# A nanobody against a Paenibacillus glycosyl hydrolase family 28-related protein

The binder covers a patch of helix and loop on a glycosyl hydrolase family 28-related protein from Paenibacillus. This surface mixes hydrophobic side chains with acidic and neutral polar ones.

Target sequence, possibly a single domain: MKATKLACNEALPFDMPEVELPVFPDCTFNIADFGAIGDGLSDNTEAFASAIEGCASQGGGTVLIPAGLWLTGPIRLQSGIRLHAEAGALVMFSAN

Starting nanobody: QVQLQESGGGLVQPGGSLRLSCAASGFNVYYFAMGWFRQAPGKEREFVAASIPIRGSTNYADSVKGRFTISTDNAKNTVYLQMNSLNSGDTAVYYCAARYGNSGDVSDPENYHYWGQGTQVTVSS

Numbering is sequential along each chain, with no antibody scheme. The binder's CDR1 lies mainly against the target's helical E53, G54, S57 and Q58. CDR3 reaches the target's loop residues C27 and F29 and the helical stretch from A32 to F34.

All structures and outcomes here are computed predictions, not measurements. Each design modifies the best one so far, the incumbent, and is compared with it. Substitutions always refer to the binder.

## 1. F27D and S103F

In CDR1, F27 rests against the target's Q58. In CDR3, S103 hydrogen-bonds to the backbone of target A32 and D33. Our model estimates that replacing them with aspartate and phenylalanine greatly diminishes binding. No reliable pose emerges, and the starting design stays. Either the lost ring or the bulk replacing serine could be responsible.

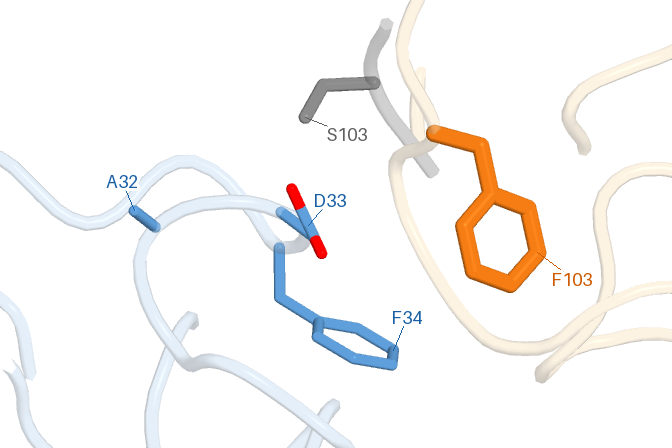
S103F overlaid on the earlier pose near target A32, D33 and F34, with the old side chain gray, the new one orange and target residues blue. The close-ups each come from a single predicted structure, whose polar contacts are dashed; only those that persist from model to model count as bonds in the text.

## 2. F27R and Y31D

These substitutions put charges in place of F27, beside target Q58, and CDR1's Y31, which covers target E53 and G54. Our model suggests that they severely hinder recognition, so they are dropped. The complex cannot be placed with confidence. Both rings are gone, and aspartate may also repel target E53.

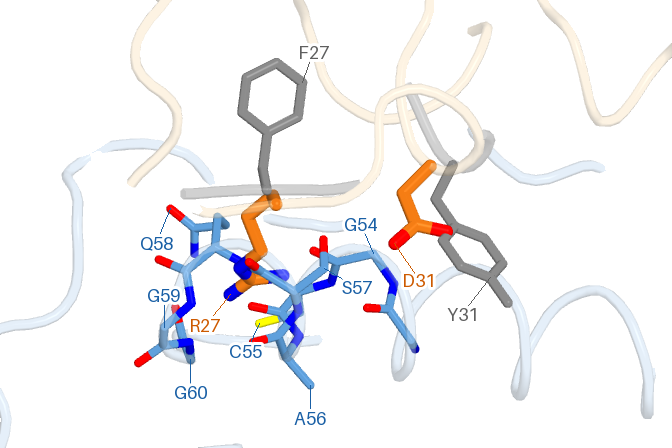
Y31D and F27R overlaid on the earlier pose near target E53, G54, S57 and Q58.

## 3. F27Y and G101S

F27, against target Q58, gains a hydroxyl, while CDR3's G101, which grazes target D33 and F34, gains a side chain. The variant is predicted to bind less strongly and is set aside. Its pose is uncertain. The hydroxyl may fit poorly, or the loop may need glycine's flexibility.

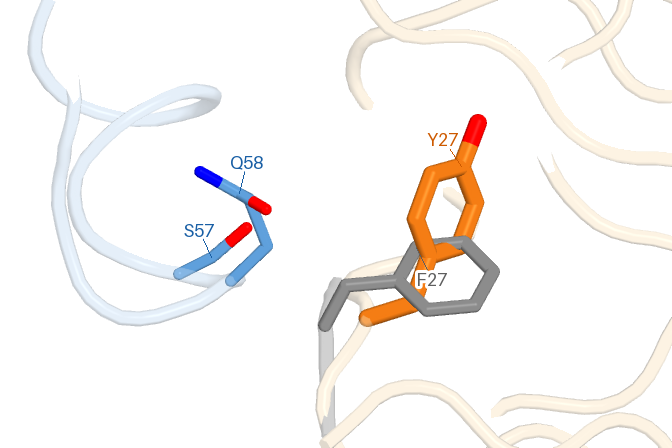
F27Y overlaid on the earlier pose near target S57 and Q58.

## 4. N28T and F32K

In CDR1, N28 makes a backbone hydrogen bond to target S57, and F32 lies against target F29 and G54. Carrying threonine and lysine there, the binder is expected to attach far less firmly, and the incumbent stands. No dependable pose is found. A charge on that nonpolar patch is a plausible cause, though it is not tested alone.

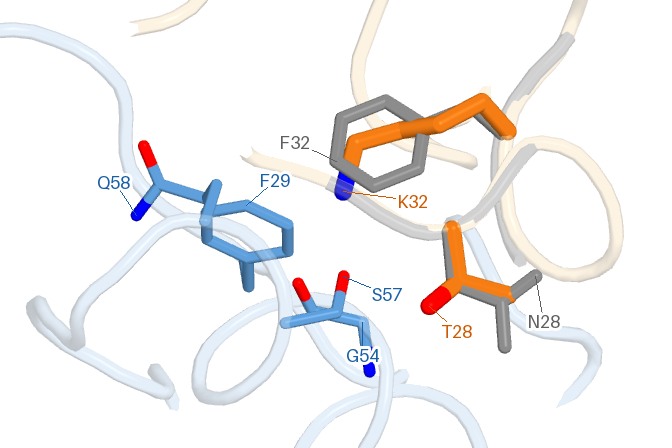
F32K and N28T overlaid on the earlier pose near target F29, G54, S57 and Q58.

## 5. N28T and Y100P

N28T, at the hydrogen bond to target S57, now accompanies a proline in place of CDR3's Y100, which touches target C27 and F29. The variant shows stronger predicted binding than the incumbent and takes its place. T28 keeps the hydrogen bond and P100 keeps tyrosine's partners, so the contacts do not explain the gain, and neither substitution can claim it alone. Threonine's acceptance here points to F32K as the problem in design 4.

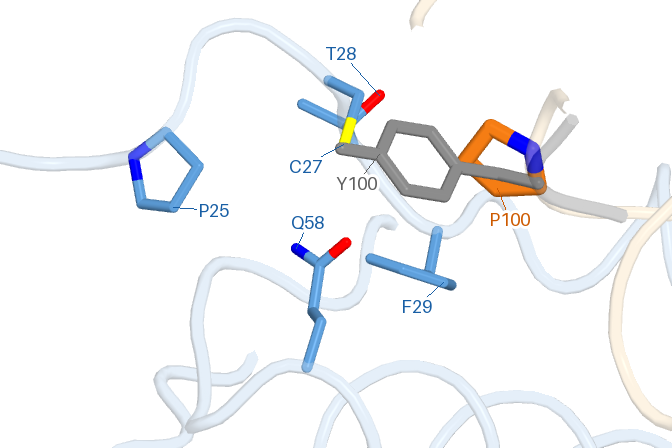
Y100P near target C27, T28 and F29.

## 6. R99A

R99, in CDR3, has no lasting contact with the target. Our model estimates that shortening it to alanine boosts binding, and A99 is carried forward. Alanine makes no steady contact either. The effect is presumably indirect, perhaps because removing a long, charged side chain lets the loop settle.

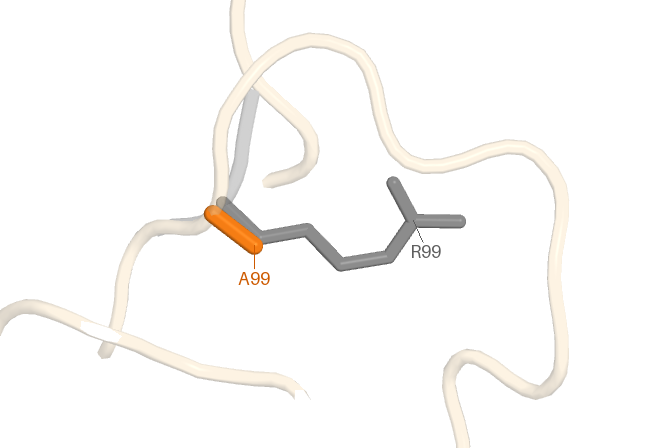
R99A, with no target residue close enough to be drawn.

## 7. T28V

The binder's T28 holds target S57 through a backbone hydrogen bond. Our model suggests that valine, similar in shape but nonpolar, leaves recognition essentially unaffected, so threonine stays. V28 keeps the bond and also leans on S57. The threonine hydroxyl appears dispensable.

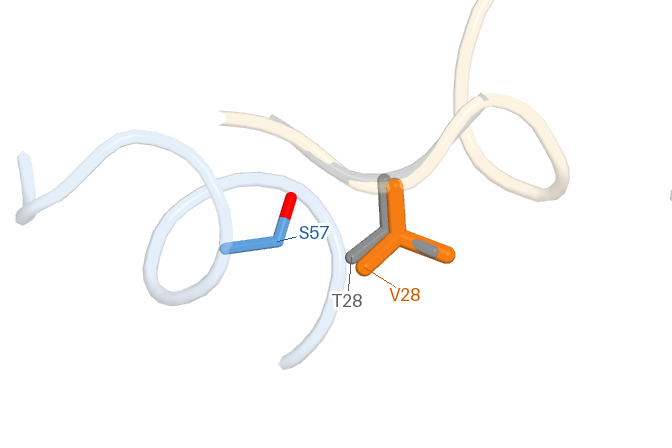
T28V beside target S57.

## 8. Y31R and D105N

In the incumbent, Y31 spreads over target F34, S50, E53 and G54, while CDR3's D105 has no stable partner on the target. With arginine and asparagine there, the variant is predicted to bind far less strongly and is discarded. It has no trustworthy pose. Arginine could in principle pair with E53, but may be a poor replacement for a broad ring. A contribution from D105N cannot be excluded.

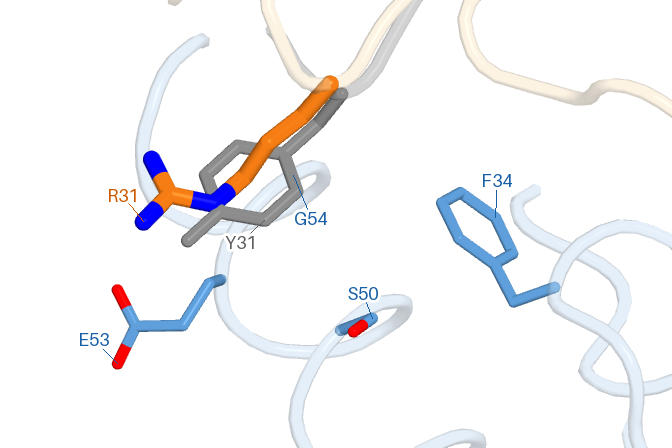
Y31R overlaid on the earlier pose near target F34, S50, E53 and G54.

## 9. P100Y

This substitution restores tyrosine where P100 meets target C27 and F29. Carrying it, the binder is predicted to attach about as firmly, and proline stays. Y100 touches the same residues, although the binder's H113 loses contact with target C27. With A99 present, either ring seems to serve, which cautions against crediting proline for design 5.

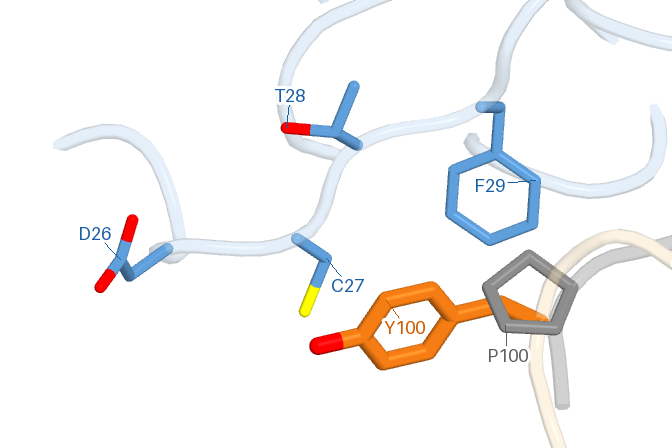
P100Y near target D26, C27, T28 and F29.

## 10. S103R

S103 hydrogen-bonds to target D33 in the incumbent. The arginine variant is expected to bind on par with it, so serine is retained. R103 only brushes target T28 and D33, forming no salt bridge. The serine's hydrogen bond therefore seems unnecessary, and bulk alone looks a weaker explanation for design 1.

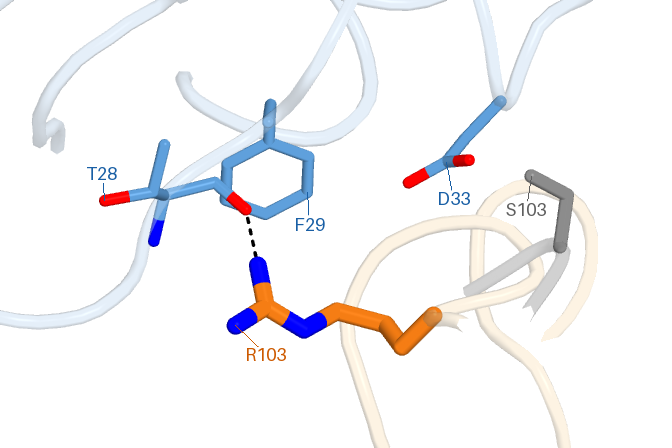
S103R near target T28, F29 and D33, with the old binder overlaid on the new pose.

## 11. F27S and F32V

F27 sits against target Q58, and F32 against target F29 and Q58. Our model estimates that shrinking them to serine and valine sharply diminishes binding, and the incumbent remains. No convincing pose results. The smaller side chains probably cannot cover the surface that the rings share.

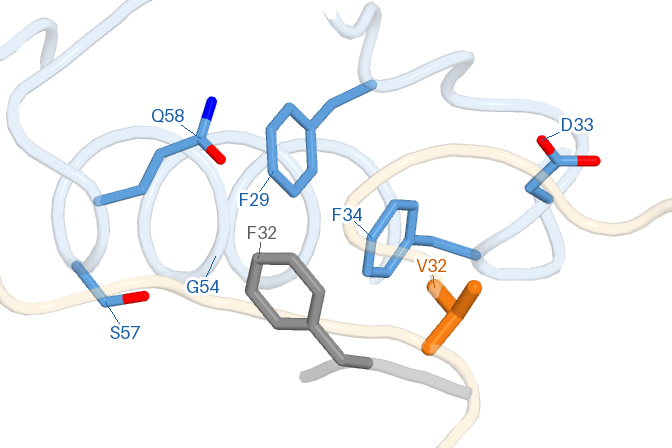
F32V overlaid on the earlier pose near target F29, G54 and Q58.

## 12. Y31H and F32Y

Both substitutions keep an aromatic ring: at Y31, over target F34, S50, E53 and G54, and at F32, against target F29 and Q58. Our model suggests that the pair strongly hinders recognition, so neither is kept. The placement becomes unreliable. Aromaticity alone seems insufficient, since histidine is smaller and more polar, and tyrosine may bury an unpaired hydroxyl.

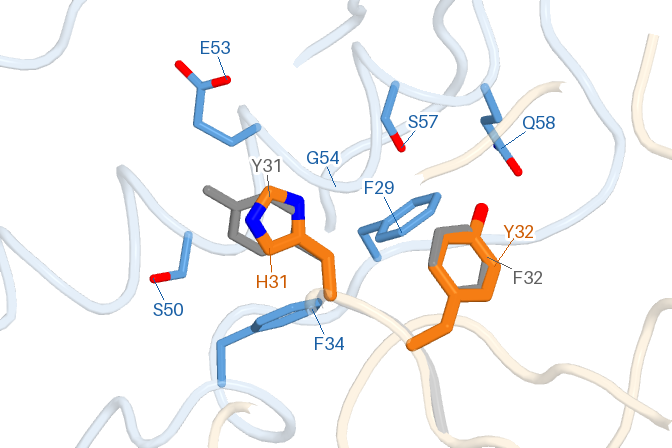
Y31H and F32Y overlaid on the earlier pose near target F29, F34, E53 and G54.

## 13. F27L and Y114F

F27 contacts target Q58, and CDR3's Y114 hydrogen-bonds to that same glutamine. The variant with leucine and phenylalanine is predicted to bind less strongly and is not adopted. L27 only skims target S57 and Q58, while F114 rests on target C27 without the hydrogen bond. Both changes loosen the modelled hold on Q58, which may explain the decline.

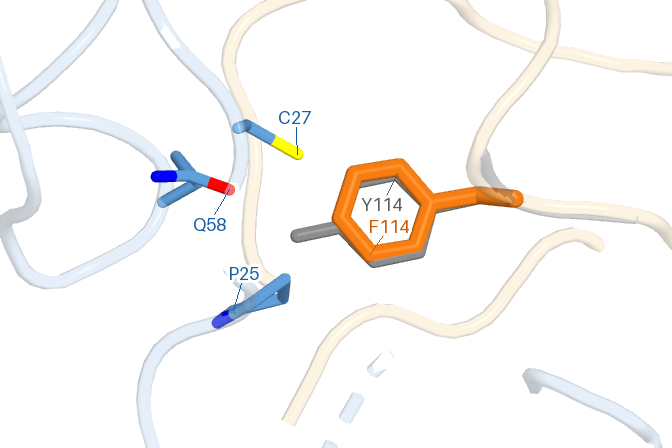
Y114F near target P25, C27 and Q58, with the old binder overlaid on the new pose.

## 14. I54V and P100L

I54, in CDR2, lightly touches target S50, while P100 meets target C27 and F29. Carrying valine and leucine, the binder is expected to attach much less firmly, and the incumbent holds. The pose shifts. V54 grazes target E46 and S50, and L100 keeps F29 but loses C27, as does the binder's H113. New contacts from F32 to target G54 and from N102 to target F34 apparently do not compensate. Either substitution could drive the shift.

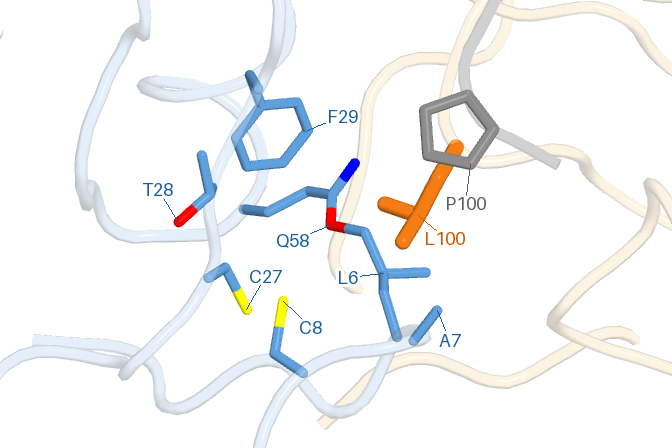
P100L near target C27, T28, F29 and Q58.

## 15. T28L

Leucine brings a larger side chain to the binder's T28, whose backbone hydrogen bond goes to target S57. The variant is expected to bind about as well as the incumbent, which stays. Like valine, L28 preserves the bond and nestles against S57. A bond that involves the backbone plausibly leaves some freedom in the side chain.

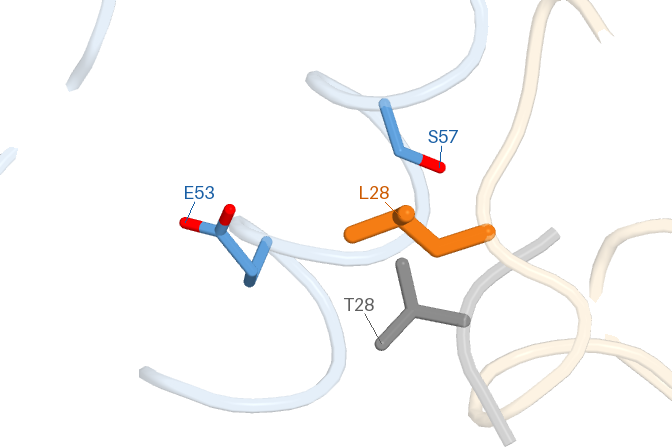
T28L near target E53 and S57.

## 16. P100D

Aspartate replaces P100 against target C27 and F29. Our model estimates that this greatly diminishes binding, so proline remains. D100 still reaches both residues, while the binder's H113 loses target C27. That loss also occurs with the tolerated tyrosine, so the likelier cause is a charge pressed against hydrophobic side chains.

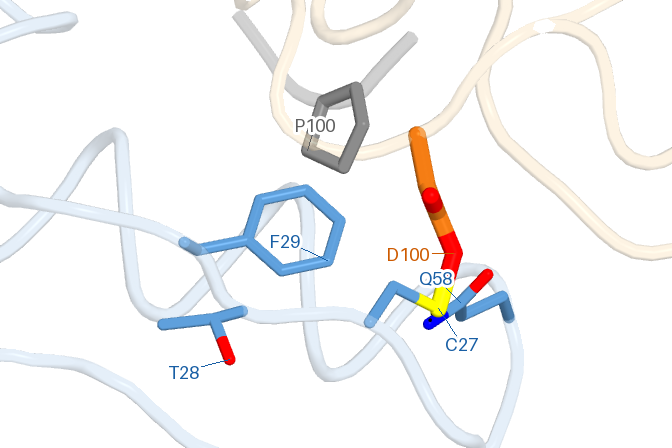
P100D near target C27, T28, F29 and Q58.

## 17. F27T and F32L

Threonine replaces F27 at target Q58, and leucine replaces F32 at target F29 and Q58. Our model suggests that recognition suffers badly, and the pair is dropped. The predicted pose is not dependable. Keeping position 32 hydrophobic is apparently not enough when both rings are removed.

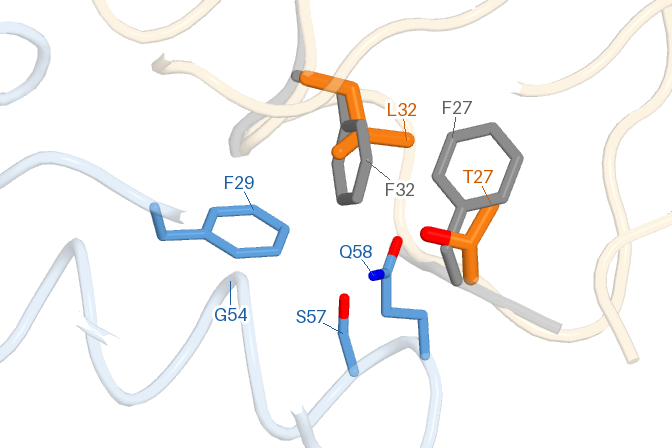
F32L and F27T near target F29, G54, S57 and Q58.

## 18. T28N and Y31R

The binder's T28, bonded to target S57, reverts to asparagine, and arginine replaces Y31 over target F34, S50, E53 and G54. The variant is predicted to bind far less strongly, leaving the incumbent in place. No clear pose emerges. Asparagine supports the starting interface, and Y31R also appears in design 8, so suspicion falls on the arginine.

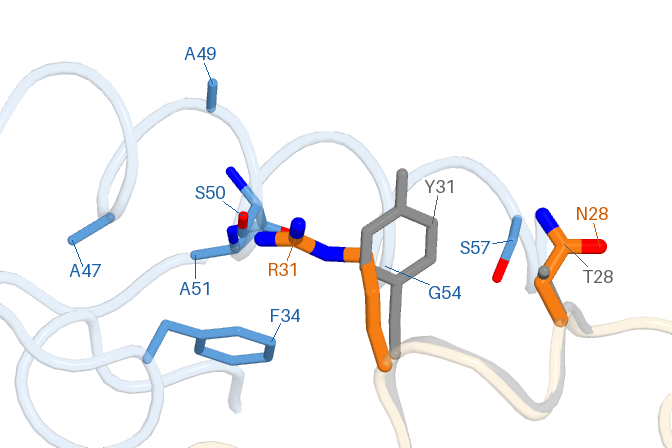
Y31R and T28N overlaid on the earlier pose near target F34, S50, G54 and S57.

## 19. G26N and S103P

G26, in CDR1, grazes target S57 and Q58, and S103 hydrogen-bonds to target D33. Carrying asparagine and proline, the binder is predicted to attach much more firmly, and it becomes the incumbent.

N26 and P103 touch those same partners only lightly, and the new contacts arise elsewhere. P100 reaches target F34, N102 forms a backbone-to-backbone hydrogen bond with target D33, and H113 meets target D26, while F32 lets go of target Q58. Proline may hold CDR3 in a favorable shape, but the two substitutions are not tested separately.

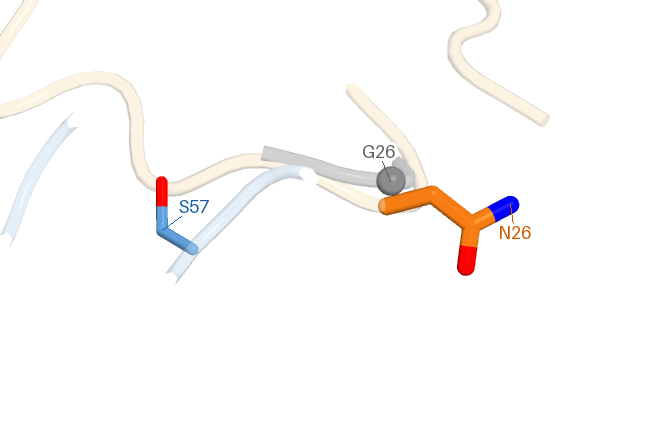
G26N near target S57, with the old binder overlaid on the new pose.

## What the target wants

Design 19 is the best overall, with a confidently modelled interface and far stronger predicted binding than the start. It carries G26N, N28T, R99A, Y100P and S103P.

Final sequence: QVQLQESGGGLVQPGGSLRLSCAASNFTVYYFAMGWFRQAPGKEREFVAASIPIRGSTNYADSVKGRFTISTDNAKNTVYLQMNSLNSGDTAVYYCAAAPGNPGDVSDPENYHYWGQGTQVTVSS

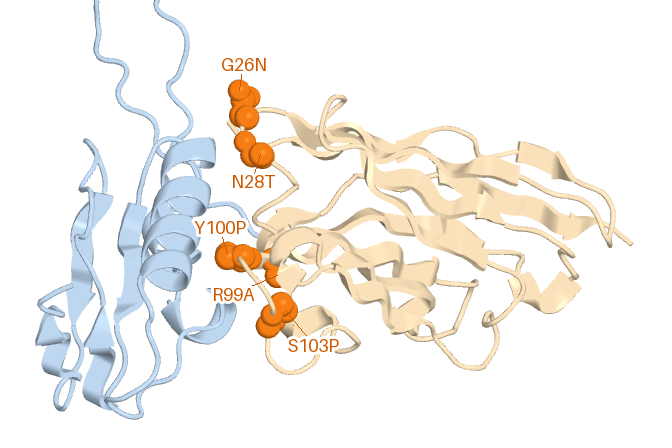
The final complex, with the target pale blue, the binder pale orange and side chains that differ from the start as orange spheres.

In CDR1, the predictions favor keeping F27 against target Q58, Y31 over target S50, E53 and G54, and F32 against target F29. Every design that alters these rings fares worse, although each contains a second substitution. Position 28 is more permissive, keeping its backbone hydrogen bond to target S57 with threonine, valine or leucine. In CDR2, I54 contacts target F34 in the final model.

In CDR3, the predictions favor alanine over arginine at 99, and an uncharged ring, proline or tyrosine, at 100 against target C27 and F29. Position 103 needs no hydrogen bond of its own, and proline there does best in combination with N26. The final model also has N102 bonded to the backbone of target D33, H113 against target D26 and C27, and Y114 hydrogen-bonded to target Q58.

The changes to avoid, according to these predictions, are aspartate at 100, charged or smaller replacements for the CDR1 rings, and removing F27's ring together with Y114's hydroxyl around target Q58.